# Mutating a nanobody against acylphosphatase

The target is an acylphosphatase from Candidatus Beckwithbacteria, possibly a single domain of the protein, and the binder is a 122-residue nanobody. Every structure and binding effect described here is computed, and none is measured.

Target: MKIIVSGRIQGVGFRYWLKGKFMELGIDGKVWNNDDGTVGVEFSAGSDPSKKLLGMLKQGPPLARVDKVTILKE

Starting design: QVQLVESGGGVVQAGGSLRLSCAASGSSYTVGDMAWYRQAPGNVRRLVAAISRDGRTINYEDSVRGRFTISRDNAENTVSLQMNSLKPEDTAIYYCNVILINARRGEELISWGQGTQVTVSS

Residues are numbered sequentially along each chain, without an antibody numbering scheme.

The starting design lays its CDR3 loop along a target strand, with backbone hydrogen bonds from E108 to target V31 and from I110 to target G29. On the neighbouring target helix, E108 forms a salt bridge with K19, while I110 rests against K19, F22 and M23. The binder's Y37, N97 and I99 also meet M23, and its framework residue W112 covers target M23 and the G26–D28 loop.

Each mutant is built from the best design so far, the current lead, and compared with it.

## S28G and S111L

Would you keep the S28G, S111L mutant or drop it?

Result: Keep it; predicted binding improves, and it becomes the current lead.

S111 in CDR3 only grazes target D28, whereas the larger leucine packs against it. Position 28 in CDR1 makes no steady contact before or after. Elsewhere, E107 gains packing on target K30 and N97 loses it on M23. Leucine's extra surface may explain the gain, but the two mutations are not tested separately.

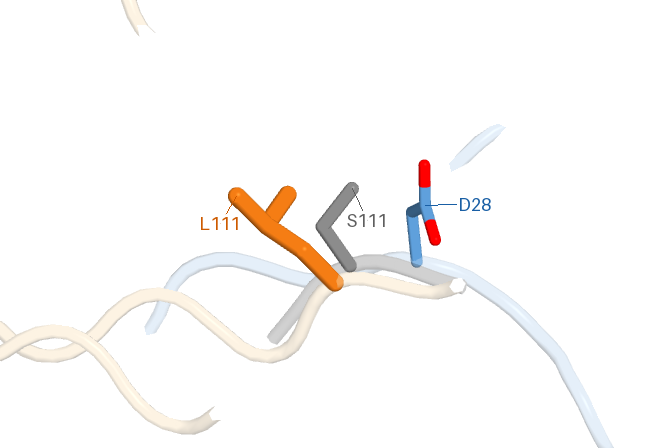
S111L beside target D28, with the old side chain in gray, the new one in orange and target residues in blue. These views use one predicted model apiece and draw its polar contacts as dashes; some don't hold up in repeat predictions, and the text doesn't count them.

## R105Y and I110L

What is the net effect on binding of R105Y with I110L?

Result: A large predicted loss.

In the current lead, R105 brushes target W32 and N33, and I110 packs on K19 and F22. Tyrosine removes a positive charge, while leucine moves a branch in the side chain. The mutant has no reliable pose, so contacts cannot show which change matters.

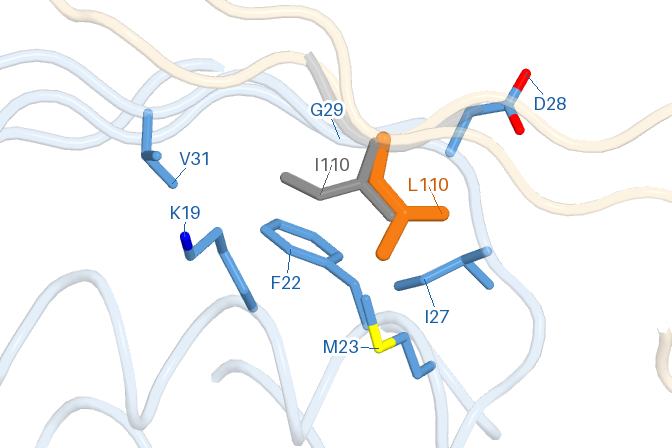
I110L, overlaid on the earlier design's pose, near target K19, F22, M23 and G29.

## R105N, L109I and I110F

Would the R105N, L109I, I110F mutant outcompete the current lead?

Result: No, it is predicted to lose by a wide margin.

Asparagine shortens 105, isoleucine reshapes the side chain lying on target K30, and phenylalanine puts a ring where I110 meets the helix. Crowding there is conceivable, but no dependable pose emerges to confirm it.

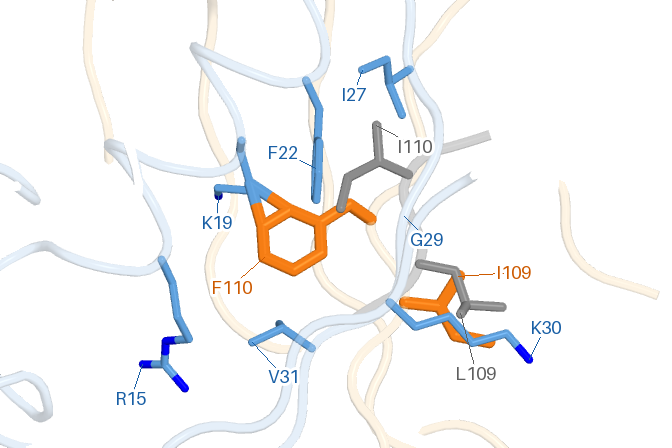
I110F and L109I near target K19, F22, G29 and K30.

## E107P and I110L

Is the E107P, I110L mutant one to keep?

Result: Drop it; predicted binding suffers badly.

E107 in the current lead packs on target K30 and W32 and forms a salt bridge with K30. Proline removes the charge and constrains the backbone beside the paired strands. That is a plausible cause, though I110L comes with it and the mutant's placement is uncertain.

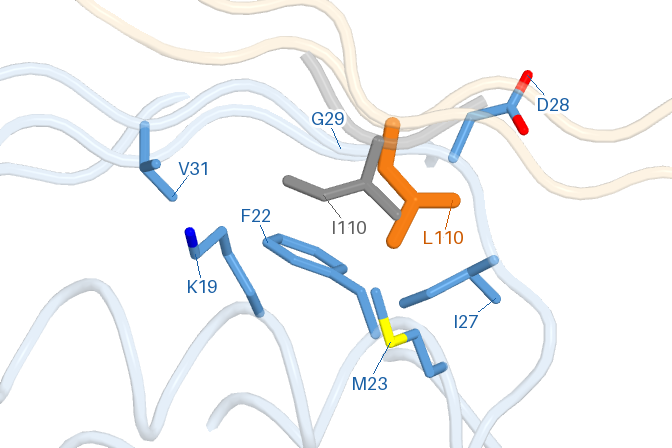
I110L, superimposed on the earlier pose, with target K19, F22, M23 and G29.

## E108S, L109H and I110W

What do E108S, L109H and I110W together do to binding?

Result: They bring a large computed loss.

Serine cannot replace E108's salt bridge with target K19, histidine is more polar than the leucine on K30, and tryptophan is far bulkier than I110. The core of the interface changes all at once, and with no credible pose the blame cannot be divided.

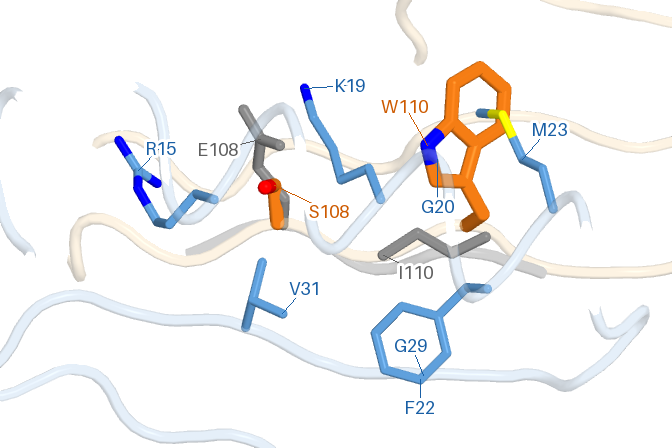
I110W and E108S, laid onto the earlier pose, near target R15, K19, F22 and M23.

## Y29D, I110F and L111I

Could the Y29D, I110F, L111I mutant beat the current lead?

Result: No, it is expected to fall far behind.

Y29 in CDR1 has only a glancing contact with target K30, while L111 packs on D28. Both are replaced as phenylalanine again enters 110. The mutant finds no convincing pose, and its shared ring at 110 is a suspect without being an isolated cause.

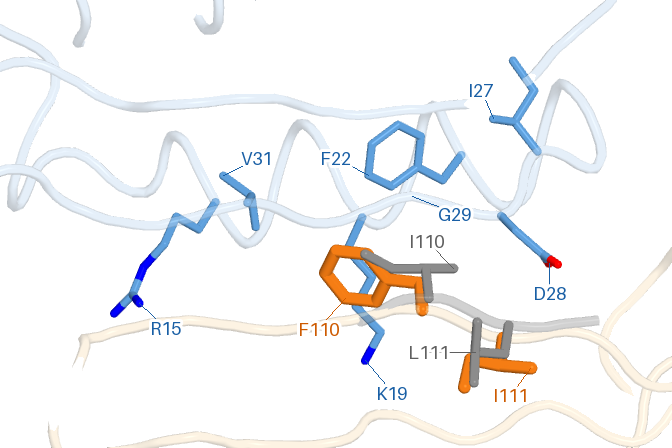
I110F and L111I near target K19, F22, D28 and G29.

## E108T

Would you keep E108T or drop it?

Result: Drop it; predicted binding suffers.

Threonine preserves the backbone hydrogen bond to target V31 but loses both the salt bridge and the packing with K19. The binder's I99 shifts from M23 to K19, and Y37 picks up M23. A short, neutral side chain seems to leave too little against the target's lysine.

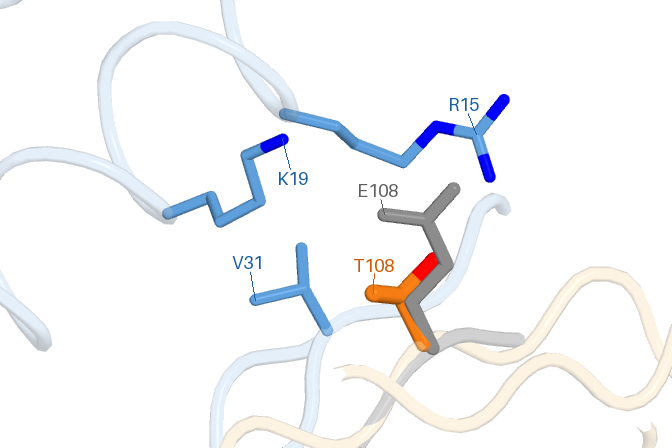
E108T with target R15, K19 and V31.

## L109E

What is the net effect of L109E?

Result: A large loss in predicted binding.

L109 packs on target K30, so an acid might look like a natural partner. Yet this single change leaves no trustworthy pose. Much of a lysine side chain is hydrocarbon, and position 109 probably needs to cover that stretch with a nonpolar surface.

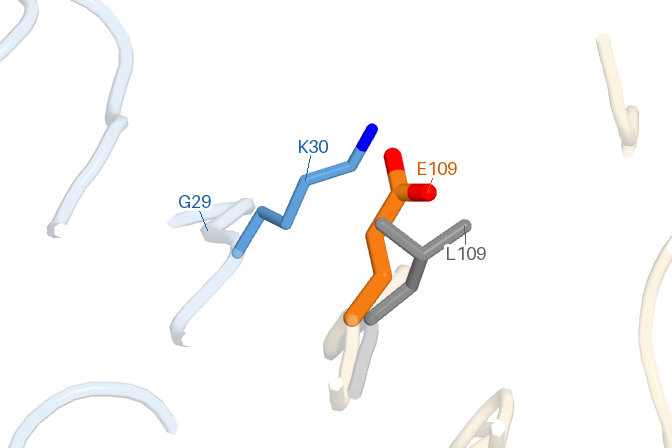
L109E beside target G29 and K30.

## E108W

Would E108W outcompete the current lead?

Result: Plausibly not; they are predicted to be evenly matched, so the lead stays.

Tryptophan gives up the salt bridge with target K19 but spreads across R15, Y16 and K19, keeping the backbone bond to V31. I99 also gains contact with K19. Broad packing apparently makes up for the missing charge, which threonine is too small to do.

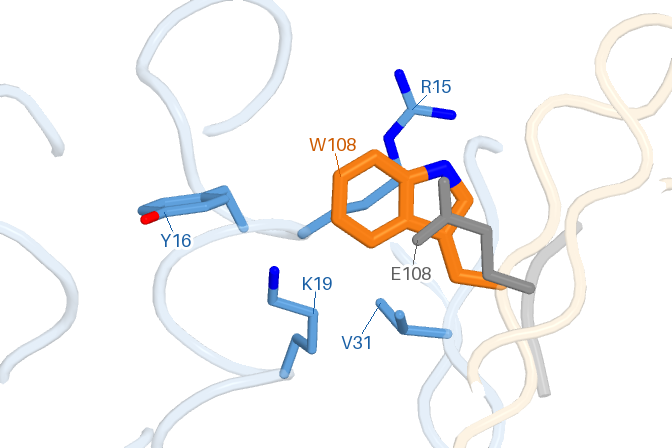
E108W with target R15, Y16, K19 and V31.

## D33R

Should D33R be kept or dropped?

Result: Keep it; computed binding improves, making this the current lead.

The binder's D33 in CDR1 has no steady target contact. Arginine is long enough to reach target M23 and pack against it, and E108 gains a salt bridge with R15. The new reach and that indirect change may both contribute.

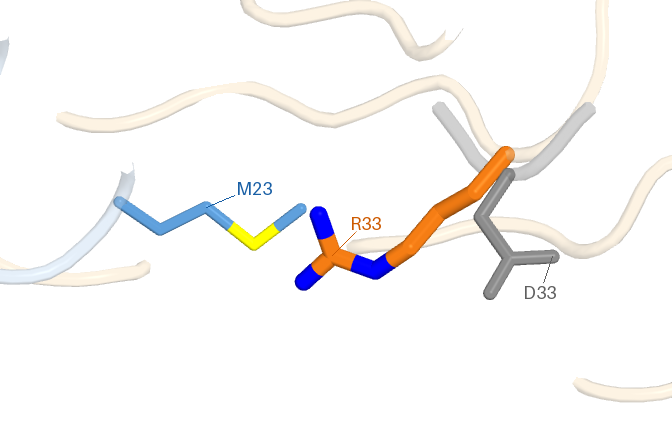
D33R beside target M23.

## Y29V, R33L and N97S

How does binding change with Y29V, R33L and N97S?

Result: The prediction is a large net loss.

Leucine shortens the binder's R33, which packs on target M23. Y29 and N97, in marginal contact with K30 and M23 respectively, also shrink. Lost reach or altered loop support could be responsible, but the pose is too uncertain to tell.

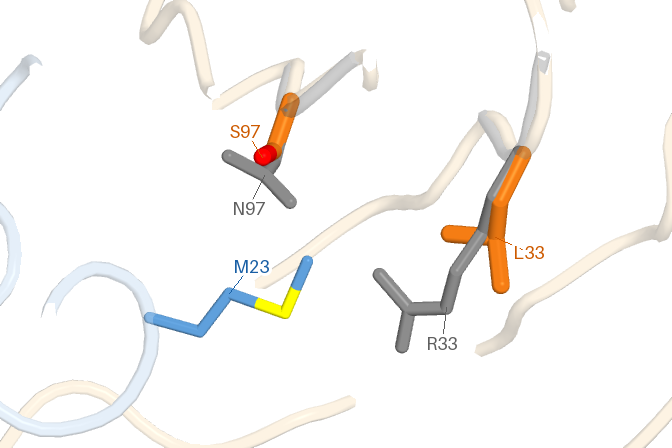
R33L and N97S, overlaid on the earlier pose, near target M23.

## L100F and E108D

Would the L100F, E108D mutant outcompete the current lead?

Result: Yes, it is predicted to, and it takes over as lead.

The shorter aspartate retains glutamate's salt bridges to target R15 and K19, its packing on K19 and its backbone bond to V31. CDR3 position 100 makes no steady contact either way, while I99 gains packing on K19. Such similar contacts do not explain the gain or assign it to one mutation.

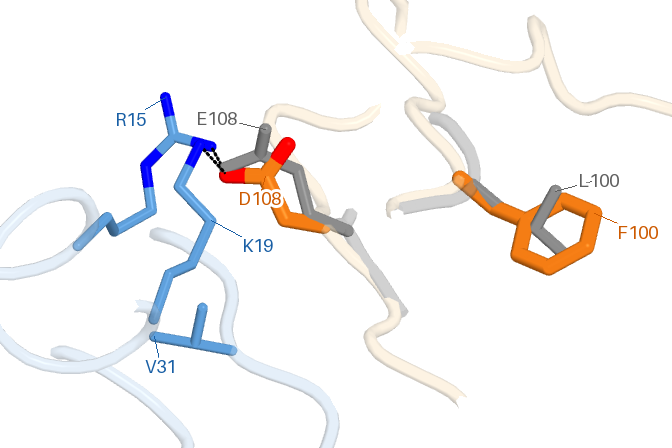
E108D and L100F with target R15, K19 and V31.

## L109F and I110T

Would you hold on to the L109F, I110T mutant?

Result: Drop it; modelled binding is far worse.

F109 adds target G29 to its contact with K30. The smaller, more polar T110 keeps F22 and the backbone bond to G29 but loses K19. Thinner nonpolar cover on the helix may be costly, although the ring at 109 could hurt too.

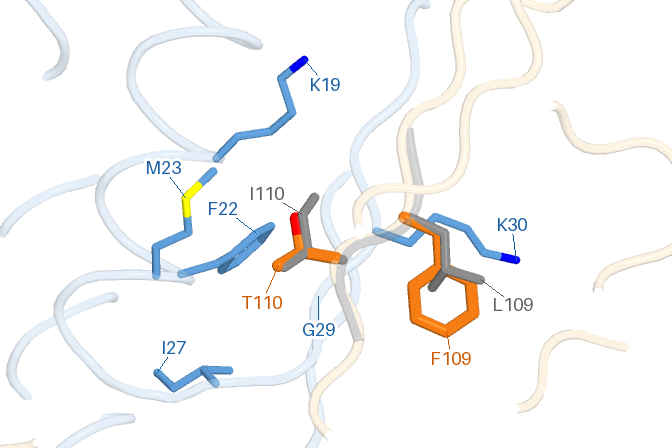
I110T and L109F near target K19, F22, G29 and K30.

## I99T, G106T and L109I

What is the net effect of I99T, G106T and L109I?

Result: A predicted gain, and this mutant becomes the current lead.

T99 makes only faint contact with target K19 and M23, where isoleucine packs, but I110 now reaches M23. T106 keeps the backbone bond that G106 makes to target N33, while the backbone bond to R15 passes to R105. I109 still lies on K30. Threonine and isoleucine branch close to the backbone and favor extended strands, so they may steady CDR3, though no single mutation can claim the credit.

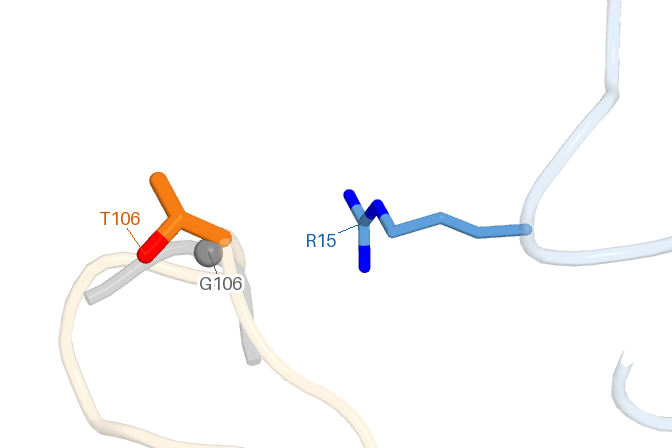
G106T beside target R15.

## T106G, D108E and I109Y

Could the T106G, D108E, I109Y mutant displace the current lead?

Result: No, it is expected to lose heavily.

G106 bonds to target R15 in place of R105 and loses the backbone bond to N33. E108 matches aspartate's contacts. Y109 covers G29 and K30, while E107 loses its salt bridge with K30. The ring may disturb this face of the strand, but two reversions accompany it.

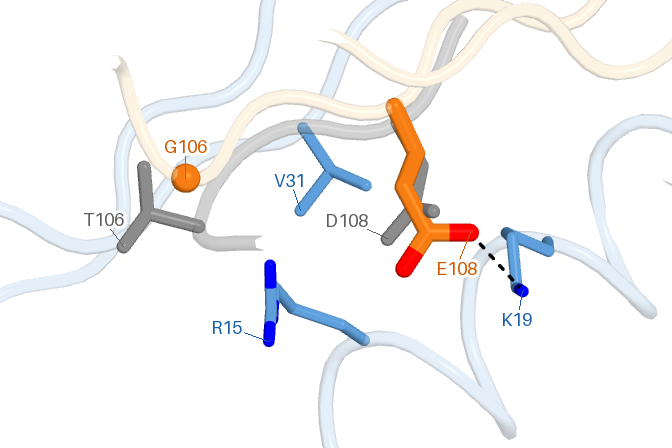
D108E and T106G with target R15, K19 and V31.

## I110L

Would you keep I110L alone or drop it?

Result: Either way; predicted binding hardly shifts, and the lead is unchanged.

Leucine reproduces isoleucine's packing on target K19, F22 and M23 and its backbone bond to G29. A similarly sized aliphatic residue seems to suffice. This casts suspicion on R105Y and E107P in the earlier pairs, although those arise in a different background.

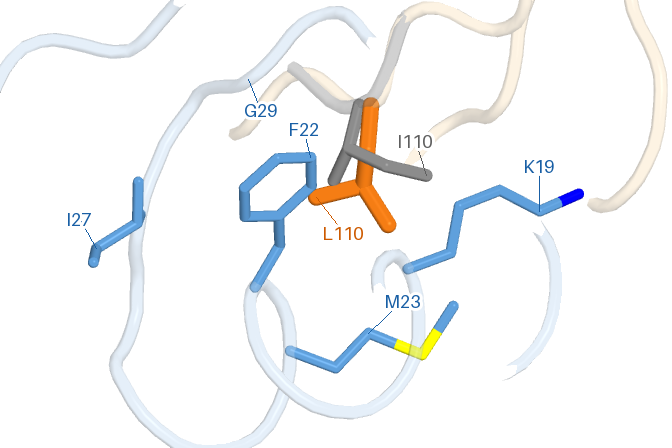
I110L with target K19, F22, M23 and G29.

## T106V

What does T106V do to binding?

Result: No net effect is predicted, so threonine stays.

Valine keeps the backbone bond to target N33 and adds packing on R15 and N33. Meanwhile, R105 loses its bond to R15 and E107 its salt bridge with K30. These changes may offset each other, and threonine's hydroxyl appears dispensable.

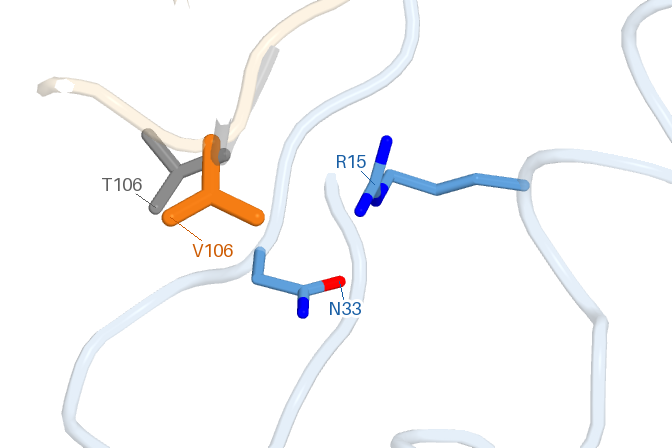
T106V with target R15 and N33.

## T106G and D108E

Would the T106G, D108E mutant outcompete the current lead?

Result: No, it is predicted to lose.

G106 retains the backbone bond to target N33 and takes over R105's bond to R15, while E108 keeps aspartate's contacts. Greater flexibility at either position could explain the loss. The same pair with I109Y fares far worse against this lead, suggesting that tyrosine adds a penalty of its own.

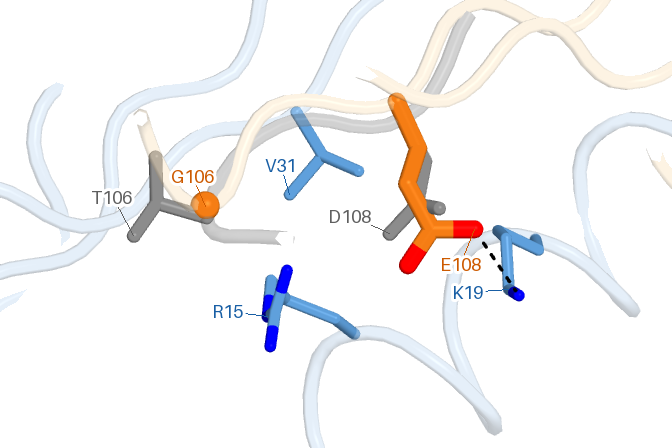
D108E and T106G near target R15, K19 and V31.

## The best design

The best design overall carries S28G, D33R, I99T, L100F, G106T, E108D, L109I and S111L. It is predicted to bind far better than the starting design, with a confidently modelled interface.

Final design: QVQLVESGGGVVQAGGSLRLSCAASGSGYTVGRMAWYRQAPGNVRRLVAAISRDGRTINYEDSVRGRFTISRDNAENTVSLQMNSLKPEDTAIYYCNVTFINARRTEDIILWGQGTQVTVSS

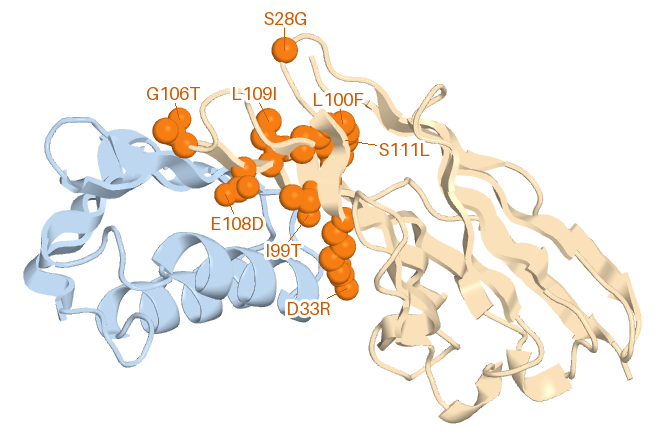
The final complex, with the target in pale blue, the binder in pale orange and side chains that differ from the start as orange spheres.

## What this target wants

The predictions favor an extended CDR3 whose backbone pairs with the target strand: binder 106 with N33, 108 with V31 and 110 with G29. Threonine or valine suits 106. Position 108 does well with an acid facing target R15 and K19, though tryptophan's broad packing can match glutamate. Positions 109 and 110 favor leucine or isoleucine, the first lying on target K30 and the second on K19, F22 and M23.

Around that core, the favored design has arginine at 33 reaching target M23, R105's backbone bonded to R15, E107 against K30 and W32, and L111 on D28. W112 holds the target's G26–D28 loop throughout the series of leads, with no substitute tested.

The clearest things to avoid are an acid at 109 and a short, neutral residue such as threonine at 108. Rings at 109 or 110, threonine at 110, proline at 107 and replacements for R105 also appear only in designs with much weaker predicted binding, though always alongside other mutations.